Engineer: What is the target, and which site are we looking at?

Analyst: It is a YceI family protein from Streptomyces, possibly just one domain of it. The site lies mostly on beta strands, with some loop residues.

Engineer: The target sequence is: MSGLYTIDRTRSTVGFSVHHAMASHAQGEFTEFEGLIKIGGNRSRSEAYLSVQTYSAETGSPSLNAQVSGAEFLDATTFPLMSFRSNGYLDTRAERLRLSGFFRIKDIELPVPVDLAFVEASHDKRGQERVNFEGTVDLLSSDWGLDWATSPLSYKMRLRLGISAVRLDPARAA

The starting binder, a 114-residue nanobody, is: QVQLVESGGGLVQAGGSLRLSCAASGSLSRFTVMGWYRQAPGKQRELVAAINRLGNAIYADSVKGRFTLSRDNAKNTVYLQMNSLKPEDTAVYYCNVSDHDTYWGQGTQVTVSS

Predicted structure:
Amino acid sequence: MSGLYTIDRTRSTVGFSVHHAMASHAQGEFTEFEGLIKIGGNRSRSEAYLSVQTYSAETGSPSLNAQVSGAEFLDATTFPLMSFRSNGYLDTRAERLRLSGFFRIKDIELPVPVDLAFVEASHDKRGQERVNFEGTVDLLSSDWGLDWATSPLSYKMRLRLGISAVRLDPARAA
Amino acid sequence: QVQLVESGGGLVQAGGSLRLSCAASGSLSRFTVMGWYRQAPGKQRELVAAINRLGNAIYADSVKGRFTLSRDNAKNTVYLQMNSLKPEDTAVYYCNVSDHDTYWGQGTQVTVSS
């Protein structure tokens, strides 16, 4: 399982919801993203990177898409990417991967832990090694200066990650 | 679809430096990962370094701190600066471009003499 993996966007999801208290005000997914994952033999040497195109928010409503990506929230015209970079490992349980790292949204970068549950490892029909993780990340929108157009209230943003990553093939002769 | 042109490599004394380059032509997605693998005789091909479009690079532990991978997105070219070379770095080095499909260069020999 150790090795270098790239996120397979066609089999992965980056879902989101924006809510205040228990009410959802927007939900959908980002359709454009990329990532690199190095799983170390020593798991504390694992690294992960995720980049998301902020214009790619898809809620099923064109007006809500524009609000999420617009100047009052993600401001995709000015800040086309939001990203995560890991800088360490918080916990190494067999079925859990808790990463320390930084989320950058707009011009602000803050420490955020990311918990991933290992789902499965498999091989596809071509013999490529694949690993699947899932997890959630909770962000307080006010920490990144995100304002919602109709309310001064702080909103929470939850990212729901369904990640399928494919091992980059080091050799066919092996 | 994707064509790779590698250059660099050769013979160098231990402690020396080499710079490899690989230019990719053809259609690449913005999610393409580029990098280098190496294979010594009788061993499996192993990762040396890989870099995404944003410039985040990942290195094998054995080369971290000695090798630097960089990417010129306008030219679809990656460069591997190899410093403080050791005899253990002797291998054929292969450029790799990964998207939905995987593309390999022809390989270039790097030989480090003691």
């Amino acid at each position: 399982m150790s090795g270098l993996y790239t996120i397979d966007r066609t089999r992965s999801t980056v879902g989101f919801s924006v809510h205040h208290a228990m009410a959802s005000h927007a939900q959908g997914e980002f359709t454009e993203f990329e990532g690199l994952i190095k799983i170390g033999g020593n798991r504390s040497r694992s690294e992960a990177y995720l980049s998301v195109q902020t214009y790619s928010a898809e809620t099923g409503s064109p007006s809500l898409n524009a609000q999420v990506s617009g100047a009052e929230f993600l401001d995709a015209t000015t800040f086309p990417l939001m990203s995560f970079r890991s800088n360490g490992y918080l916990d190494t349980r067999a079925e859990r991967l808790r990463l320390s790292g930084f989320f950058r949204i707009k011009d602000i970068e803050l420490p955020v832990p990311v918990d991933l549950a290992f789902v499965e490892a498999s091989h596809d029909k071509r013999g490529q090694e694949r690993v699947n993780f899932e997890g959630t990340v909770d962000l307080l929108s006010s920490d990144w200066g995100l304002d919602w157009a109709t309310s001064p209230l702080s909103y929470k943003m939850r990212l729901r990650l369904g990640i399928s990553a494919v091992r980059l093939d080091p050799a066919r002769a092996a | 679809q994707v064509q790779l042109v590698e250059s660099g490599g050769g013979l160098v004394q231990a402690g020396g430096s080499l710079r490899l380059s690989c230019a990719a032509s053809g259609s690449l997605s913005r999610f393409t990962v580029m990098g280098w693998y190496r294979q010594a005789p009788g061993k499996q091909r192993e990762l040396v370094a890989a870099i995404n479009r944003l410039g985040n690079a990942i290195y094998a532990d054995s080369v971290k701190g000695r090798f630097t991978l960089s990417r010129d997105n306008a030219k679809n070219t990656v460069y591997l600066q190899m410093n403080s070379l050791k005899p253990e770095d002797t291998a054929v080095y292969y450029c790799n471009v990964s998207d939905h499909d995987t593309y390999w260069g022809q390989g270039t020999q790097v030989t480090v003499s003691s």

Analyst: Numbering runs sequentially along each chain, not by an antibody scheme. All structures and outcomes here are computed predictions, untested by experiment.

Engineer: Take binder Asn52 to His, in CDR2. How does that mutant bind compared with the start?

Analyst: The start has no reliable placement on the target, so Asn52 has no contacts to describe. The mutant is predicted to bind more tightly and becomes the current lead. His52 hydrogen-bonds to target Thr6 and Glu34 and rests against Glu34 and Leu36. Its ring may suit a spot where polar and nonpolar groups meet.

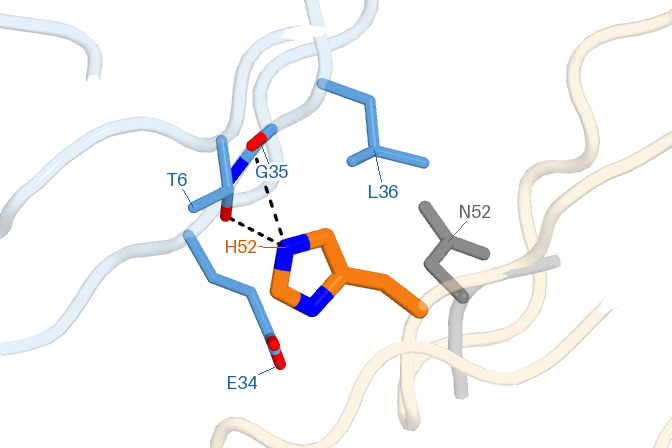
Binder Asn52 to His, with the old side chain gray, the new one orange, and target Thr6, Glu34, Gly35 and Leu36 blue. In every panel, a dashed line is a polar contact in that particular model; the text goes by what most predictions agree on, which may be fewer bonds.

Engineer: Rate Ala50 to Gly, also in CDR2: helps, hurts, or neutral?

Analyst: Ala50 only grazes target Leu4 and Leu36. The replacement is predicted to hurt badly, leaving no dependable binding mode. Such light contacts hardly explain that; glycine may loosen the binder's own strand.

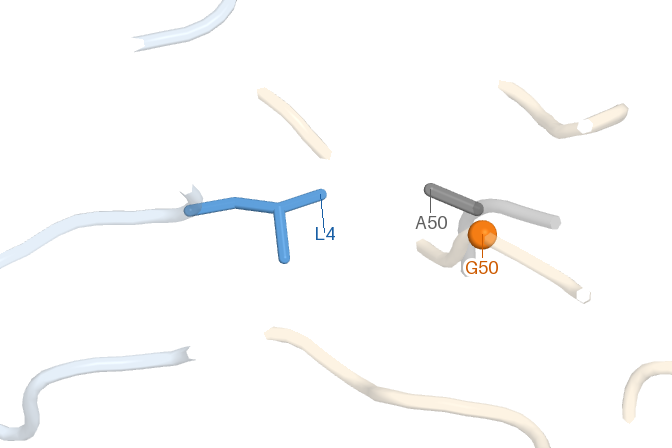
Binder Ala50 to Gly, beside target Leu4.

Engineer: Would His52 to Tyr strengthen the binder's grip?

Analyst: His52 hydrogen-bonds to target Thr6 and Glu34 and touches Leu36. No, the predicted grip is far weaker, so histidine stays. The mutant has no convincing placement, perhaps because the larger ring cannot fit while making those bonds.

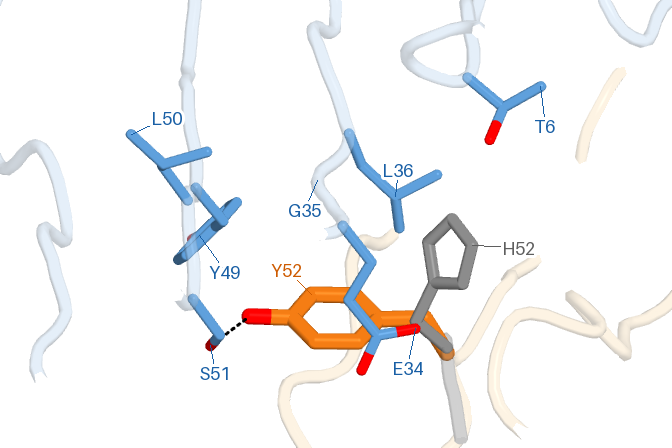
Binder His52 to Tyr, with target residues including Thr6, Glu34, Leu36 and Tyr49.

Engineer: Estimate whether Ile51 to Leu, in CDR2, improves, impairs, or maintains binding.

Analyst: Ile51 makes marginal contact with target Leu36. The replacement likely impairs binding in the model and is dropped. The binder's position becomes uncertain, possibly because isoleucine's branching near the backbone supports the shape of CDR2 better.

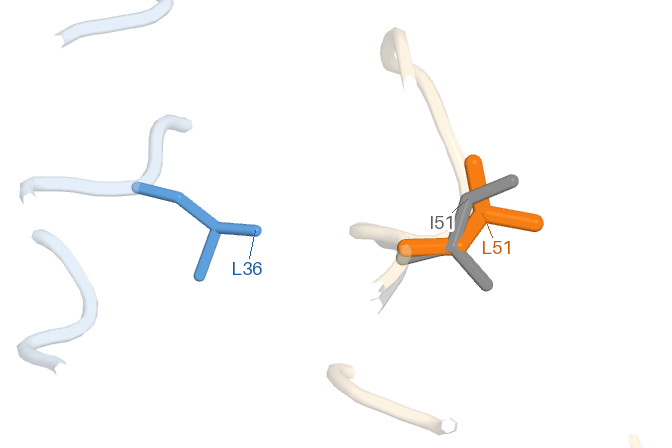
Binder Ile51 to Leu, near target Leu36.

Engineer: How does Asn56 to Thr, in CDR2, compare with the current lead?

Analyst: Asn56 lies against target Tyr49 and hydrogen-bonds to Ser51. The mutant is predicted to bind much more tightly and becomes the current lead. Thr56 keeps both contacts, adds a hydrogen bond to target Glu34, and packs against Glu34 and Leu36. Its hydroxyl and methyl groups plausibly suit this mixed surface. Meanwhile, binder Ile58 loses contact with target Ile37, and binder Asp61 with target Arg45.

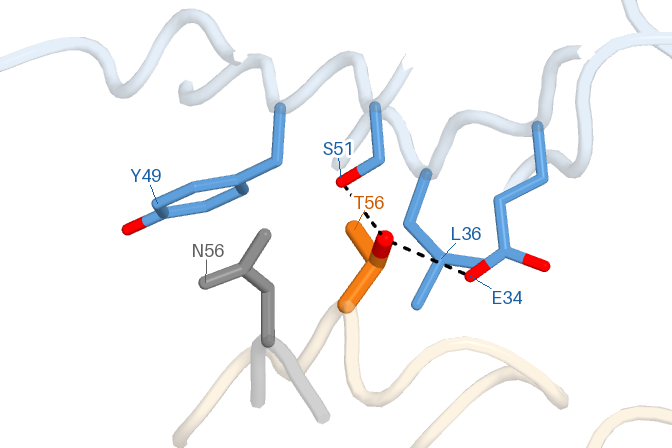
Binder Asn56 to Thr, with target Glu34, Leu36, Tyr49 and Ser51.

Engineer: Does Val33 to Phe, in CDR1, help, hurt, or make no difference?

Analyst: Val33 sits against target Leu36 and Leu168. The replacement hurts predicted binding severely, so valine stays. No trustworthy complex emerges, suggesting that the space by those leucines is too tight for a phenyl ring.

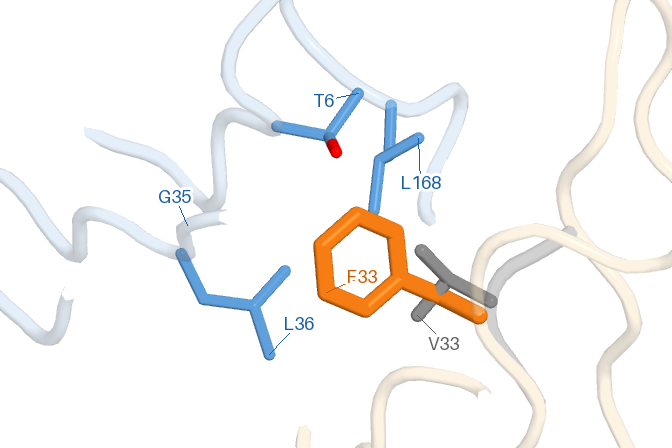
Binder Val33 to Phe, overlaid on the earlier design's pose, with target Thr6, Gly35, Leu36 and Leu168.

Engineer: Would His100 to Gln, in CDR3, tighten the hold?

Analyst: His100 just brushes target Arg126 and Gln128. No, predicted binding stays roughly where it was, and the current lead stands. Gln100 makes a backbone hydrogen bond with Arg126, which apparently adds little.

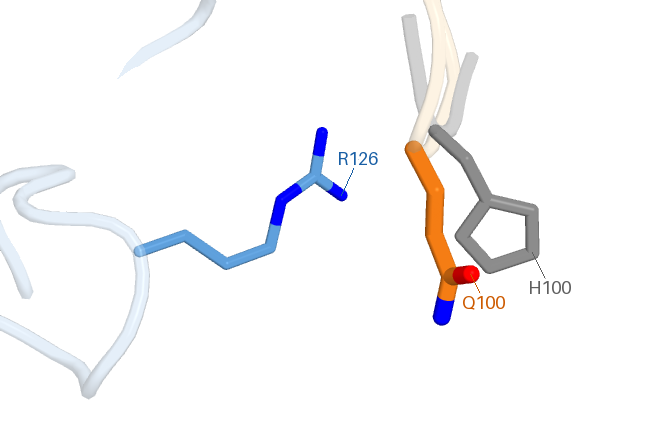
Binder His100 to Gln, beside target Arg126.

Engineer: With Thr56 now in the binder, what is your estimate for Ala50 to Gly?

Analyst: Ala50 still lightly touches target Leu4 and Leu36. Glycine is again expected to impair binding greatly and is not kept. The binder has no settled position even with Thr56, which fits a structural role for alanine.

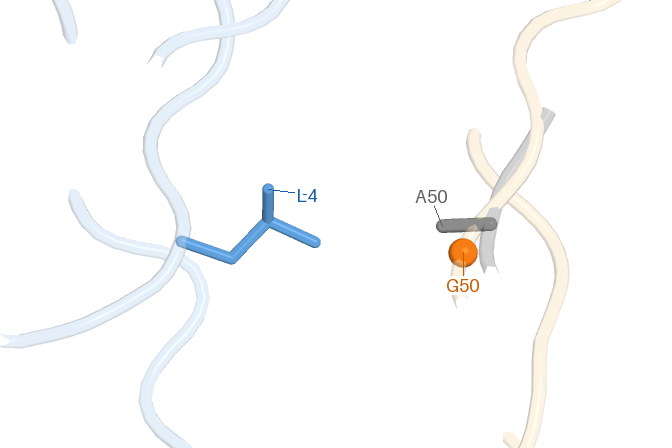
Binder Ala50 to Gly, shown with target Leu4.

Engineer: Describe how the Ile58 to Thr mutant binds.

Analyst: Ile58, in CDR2, nestles among target Leu4, Leu36, Lys38 and Tyr49. The mutant is predicted to bind far more weakly than the current lead, so isoleucine remains. No reliable arrangement is found. Threonine is smaller and more polar, probably a poor match for two leucines, an aromatic ring and lysine's hydrocarbon stem.

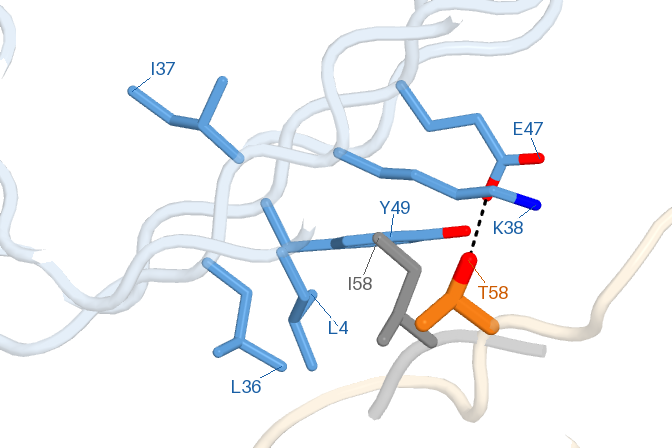
Binder Ile58 to Thr, among target Leu4, Leu36, Ile37, Lys38, Glu47 and Tyr49.

Engineer: How would you rate His52 to Asn, restoring the binder's original residue?

Analyst: His52 now hydrogen-bonds to target Thr6 and Glu34 and leans on Glu34. The prediction is neutral, so the current lead is unchanged. Asn52 rests on target Leu36 instead. Binder Arg53 and Leu54 lose backbone hydrogen bonds with target Glu34, and Leu54 leaves target Gln53. With Thr56 present, histidine seems dispensable, perhaps because threonine also engages Glu34.

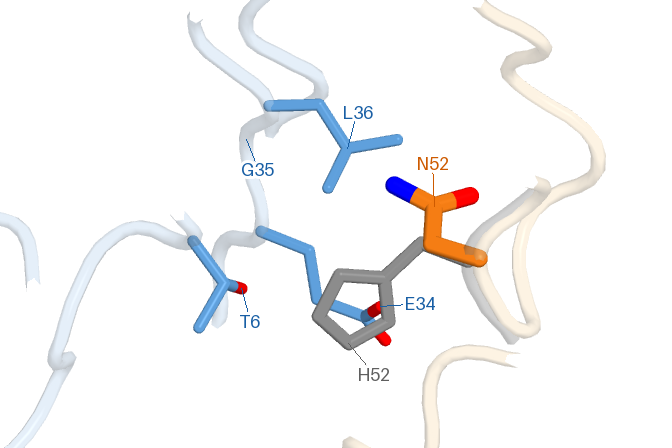
Binder His52 to Asn, with target Thr6, Glu34, Gly35 and Leu36.

Engineer: Would binder His100 to Glu strengthen binding?

Analyst: His100 has only glancing contact with target Arg126 and Gln128. No, computed binding is about the same, and histidine stays. Like glutamine, Glu100 makes a backbone hydrogen bond with Arg126, but no salt bridge appears despite their opposite charges.

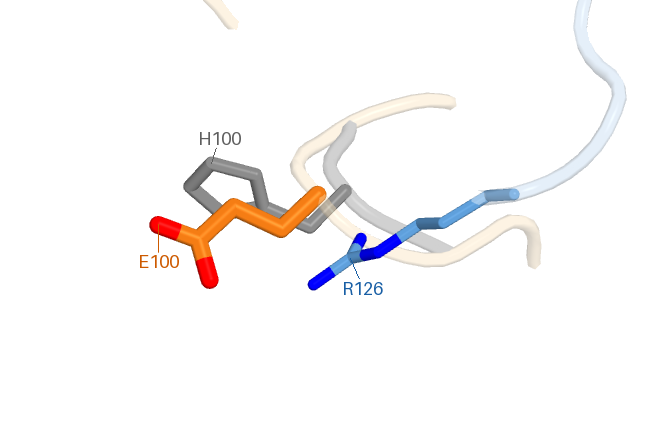
Binder His100 to Glu, beside target Arg126.

Engineer: Estimate the combined effect of Phe31 to Gly in CDR1, His52 to Asn in CDR2, and Ser98 to Tyr in CDR3.

Analyst: Phe31 touches target Arg9, His52 bonds to target Thr6 and Glu34, and Ser98 touches target Leu168. The combination likely improves binding in the model and becomes the current lead.

Gly31 has no lasting contact, Asn52 lies on target Leu36, and Tyr98 spreads across target Thr6, Val166 and Leu168. Binder Val33 gains contact with target Thr6. In the framework, Tyr37 gains a hydrogen bond to target Asp169, and binder Arg45 reaches target Pro170. Binder Leu54 and Thr56 lose their hydrogen bonds with target Glu34, and Leu54 leaves target Gln53.

Tyrosine's broader packing is a plausible reason, since Asn52 alone is neutral, but neither Tyr98 nor Gly31 is tried separately, so the credit belongs to the set.

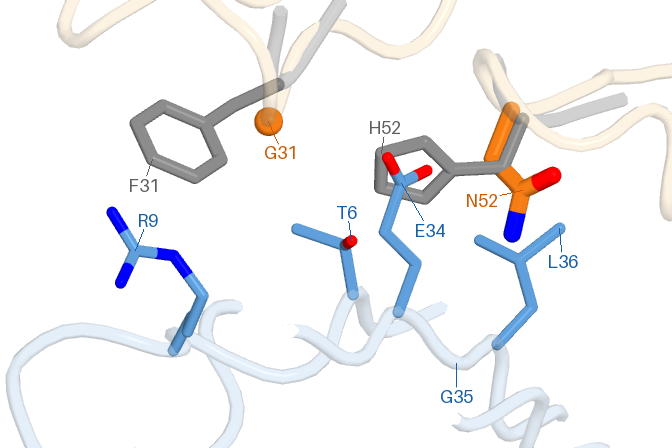
Binder His52 to Asn and Phe31 to Gly, with target Thr6, Arg9, Glu34, Gly35 and Leu36.

Engineer: How does a mutant with Thr32 to Ile in CDR1, Leu54 to Ser in CDR2, and His100 to Glu in CDR3 compare?

Analyst: Thr32 has no consistent partner, Leu54 lies against target Glu34, and His100 now has a backbone hydrogen bond with target Arg126. The mutant is predicted to bind much as the current lead does and is not adopted.

Ile32 grazes target Thr6, and Ser54 makes backbone and side-chain hydrogen bonds with target Glu34. Glu100 forms a salt bridge with target Arg126 and a backbone hydrogen bond with Gln128. Binder Asn52 gains contact with Glu34, while binder Arg30 loses its salt bridge to target Glu32. That loss, and the cost of stripping water from polar groups, may offset the new bonds.

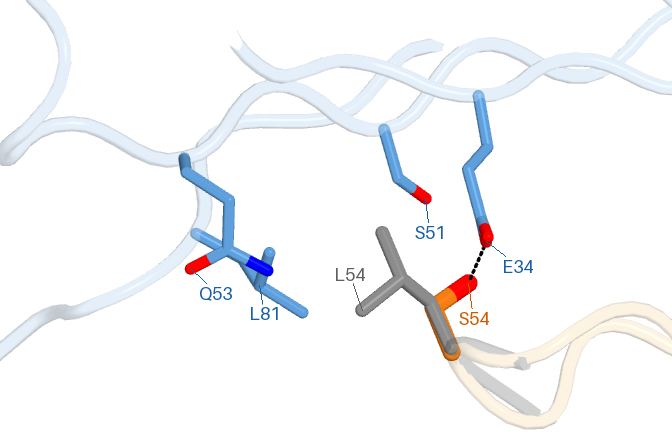
Binder Leu54 to Ser, with target Glu34, Ser51, Gln53 and Leu81.

Engineer: Rate Tyr59 to Lys, in CDR2.

Analyst: Tyr59 makes a backbone hydrogen bond with target Lys38. The replacement is predicted to be neutral, and tyrosine stays. Lys59 keeps that bond, which presumably depends little on the side chain.

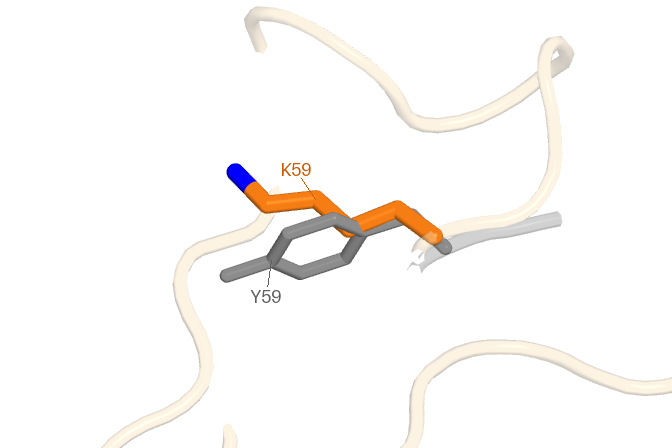
Binder Tyr59 to Lys, with no target residue near enough to draw.

Engineer: Would Thr32 to Ile alone strengthen the binder's grip?

Analyst: Thr32 makes no sustained contact with the target. No, the modelled grip hardly changes, so the current lead holds. Ile32 skims target Thr6 and Glu34, probably too lightly to matter. Binder His100 gains a backbone hydrogen bond with target Gln128, while binder Arg30 and Asp61 lose salt bridges to target Glu32 and Arg45, respectively.

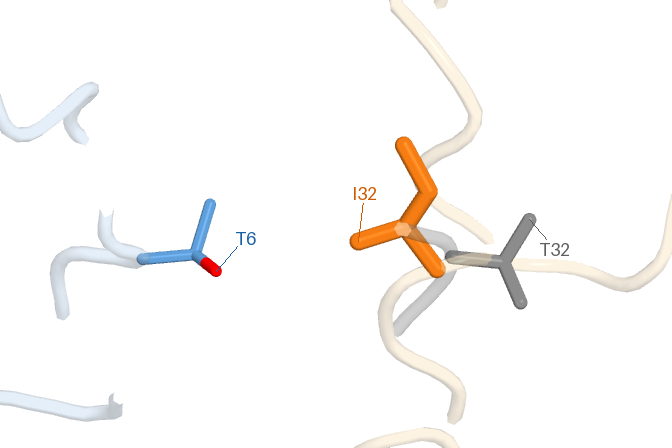
Binder Thr32 to Ile, near target Thr6.

Engineer: Do Ile58 to Leu in CDR2, plus His100 to Leu and Asp101 to Gly in CDR3, improve, impair, or maintain binding?

Analyst: Ile58 contacts target Leu4, Leu36, Lys38, Glu47 and Tyr49. His100 has its backbone hydrogen bond with target Arg126, and Asp101 forms a salt bridge with that arginine. The set is expected to impair binding greatly and is discarded.

Leu58 keeps all those partners except Glu47, Leu100 keeps the backbone bond, and Gly101 has no stable contact. Binder Val33 also leaves target Thr6, binder Arg45 leaves target Pro170, and binder Arg53 loses its backbone hydrogen bond with target Glu34. The missing salt bridge, a floppier CDR3 or altered packing could each contribute; no single replacement can be blamed.

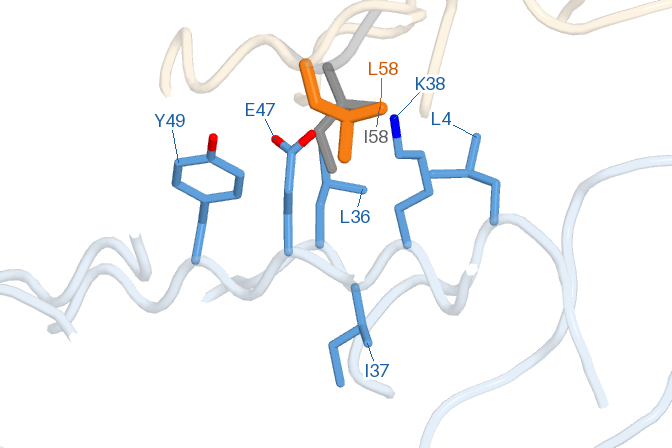
Binder Ile58 to Leu, among target Leu4, Leu36, Ile37, Lys38, Glu47 and Tyr49.

Engineer: Which design is best overall?

Analyst: The one carrying Phe31 to Gly, Asn56 to Thr and Ser98 to Tyr, with position 52 back to asparagine. It is predicted to bind far better than the start, with a confidently modelled interface.

Its sequence is: QVQLVESGGGLVQAGGSLRLSCAASGSLSRGTVMGWYRQAPGKQRELVAAINRLGTAIYADSVKGRFTLSRDNAKNTVYLQMNSLKPEDTAVYYCNVYDHDTYWGQGTQVTVSS

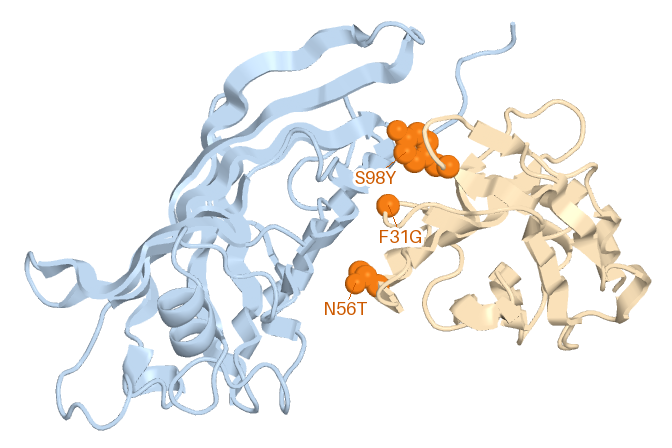
The whole final complex, with the target pale blue, the binder pale orange, and side chains that differ from the start as orange spheres.

Engineer: What does this target want from a binder?

Analyst: The predictions favor well-fitted packing over target Leu4, Leu36, Tyr49 and Leu168. On the binder, that means compact Val33, small, branched Thr56 and hydrophobic Ile58, with aromatic Tyr98 supported only as part of a combination. Framework Tyr37, Arg45 and Trp104 cover target Pro170. Charges pair up too: binder Asp101 with target Arg126, binder Asp61 with target Lys38 and Arg45, and binder Lys64 with target Glu47, though their individual worth is unknown.

Binder position 52 accepts histidine or asparagine once Thr56 is present, and the replacements tried singly at 32, 59 and 100 change little. The predictions disfavor the bulk of Phe33 or Tyr52, polar Thr58, disturbing CDR2 with Gly50 or Leu51, and the combination of Leu58, Leu100 and Gly101.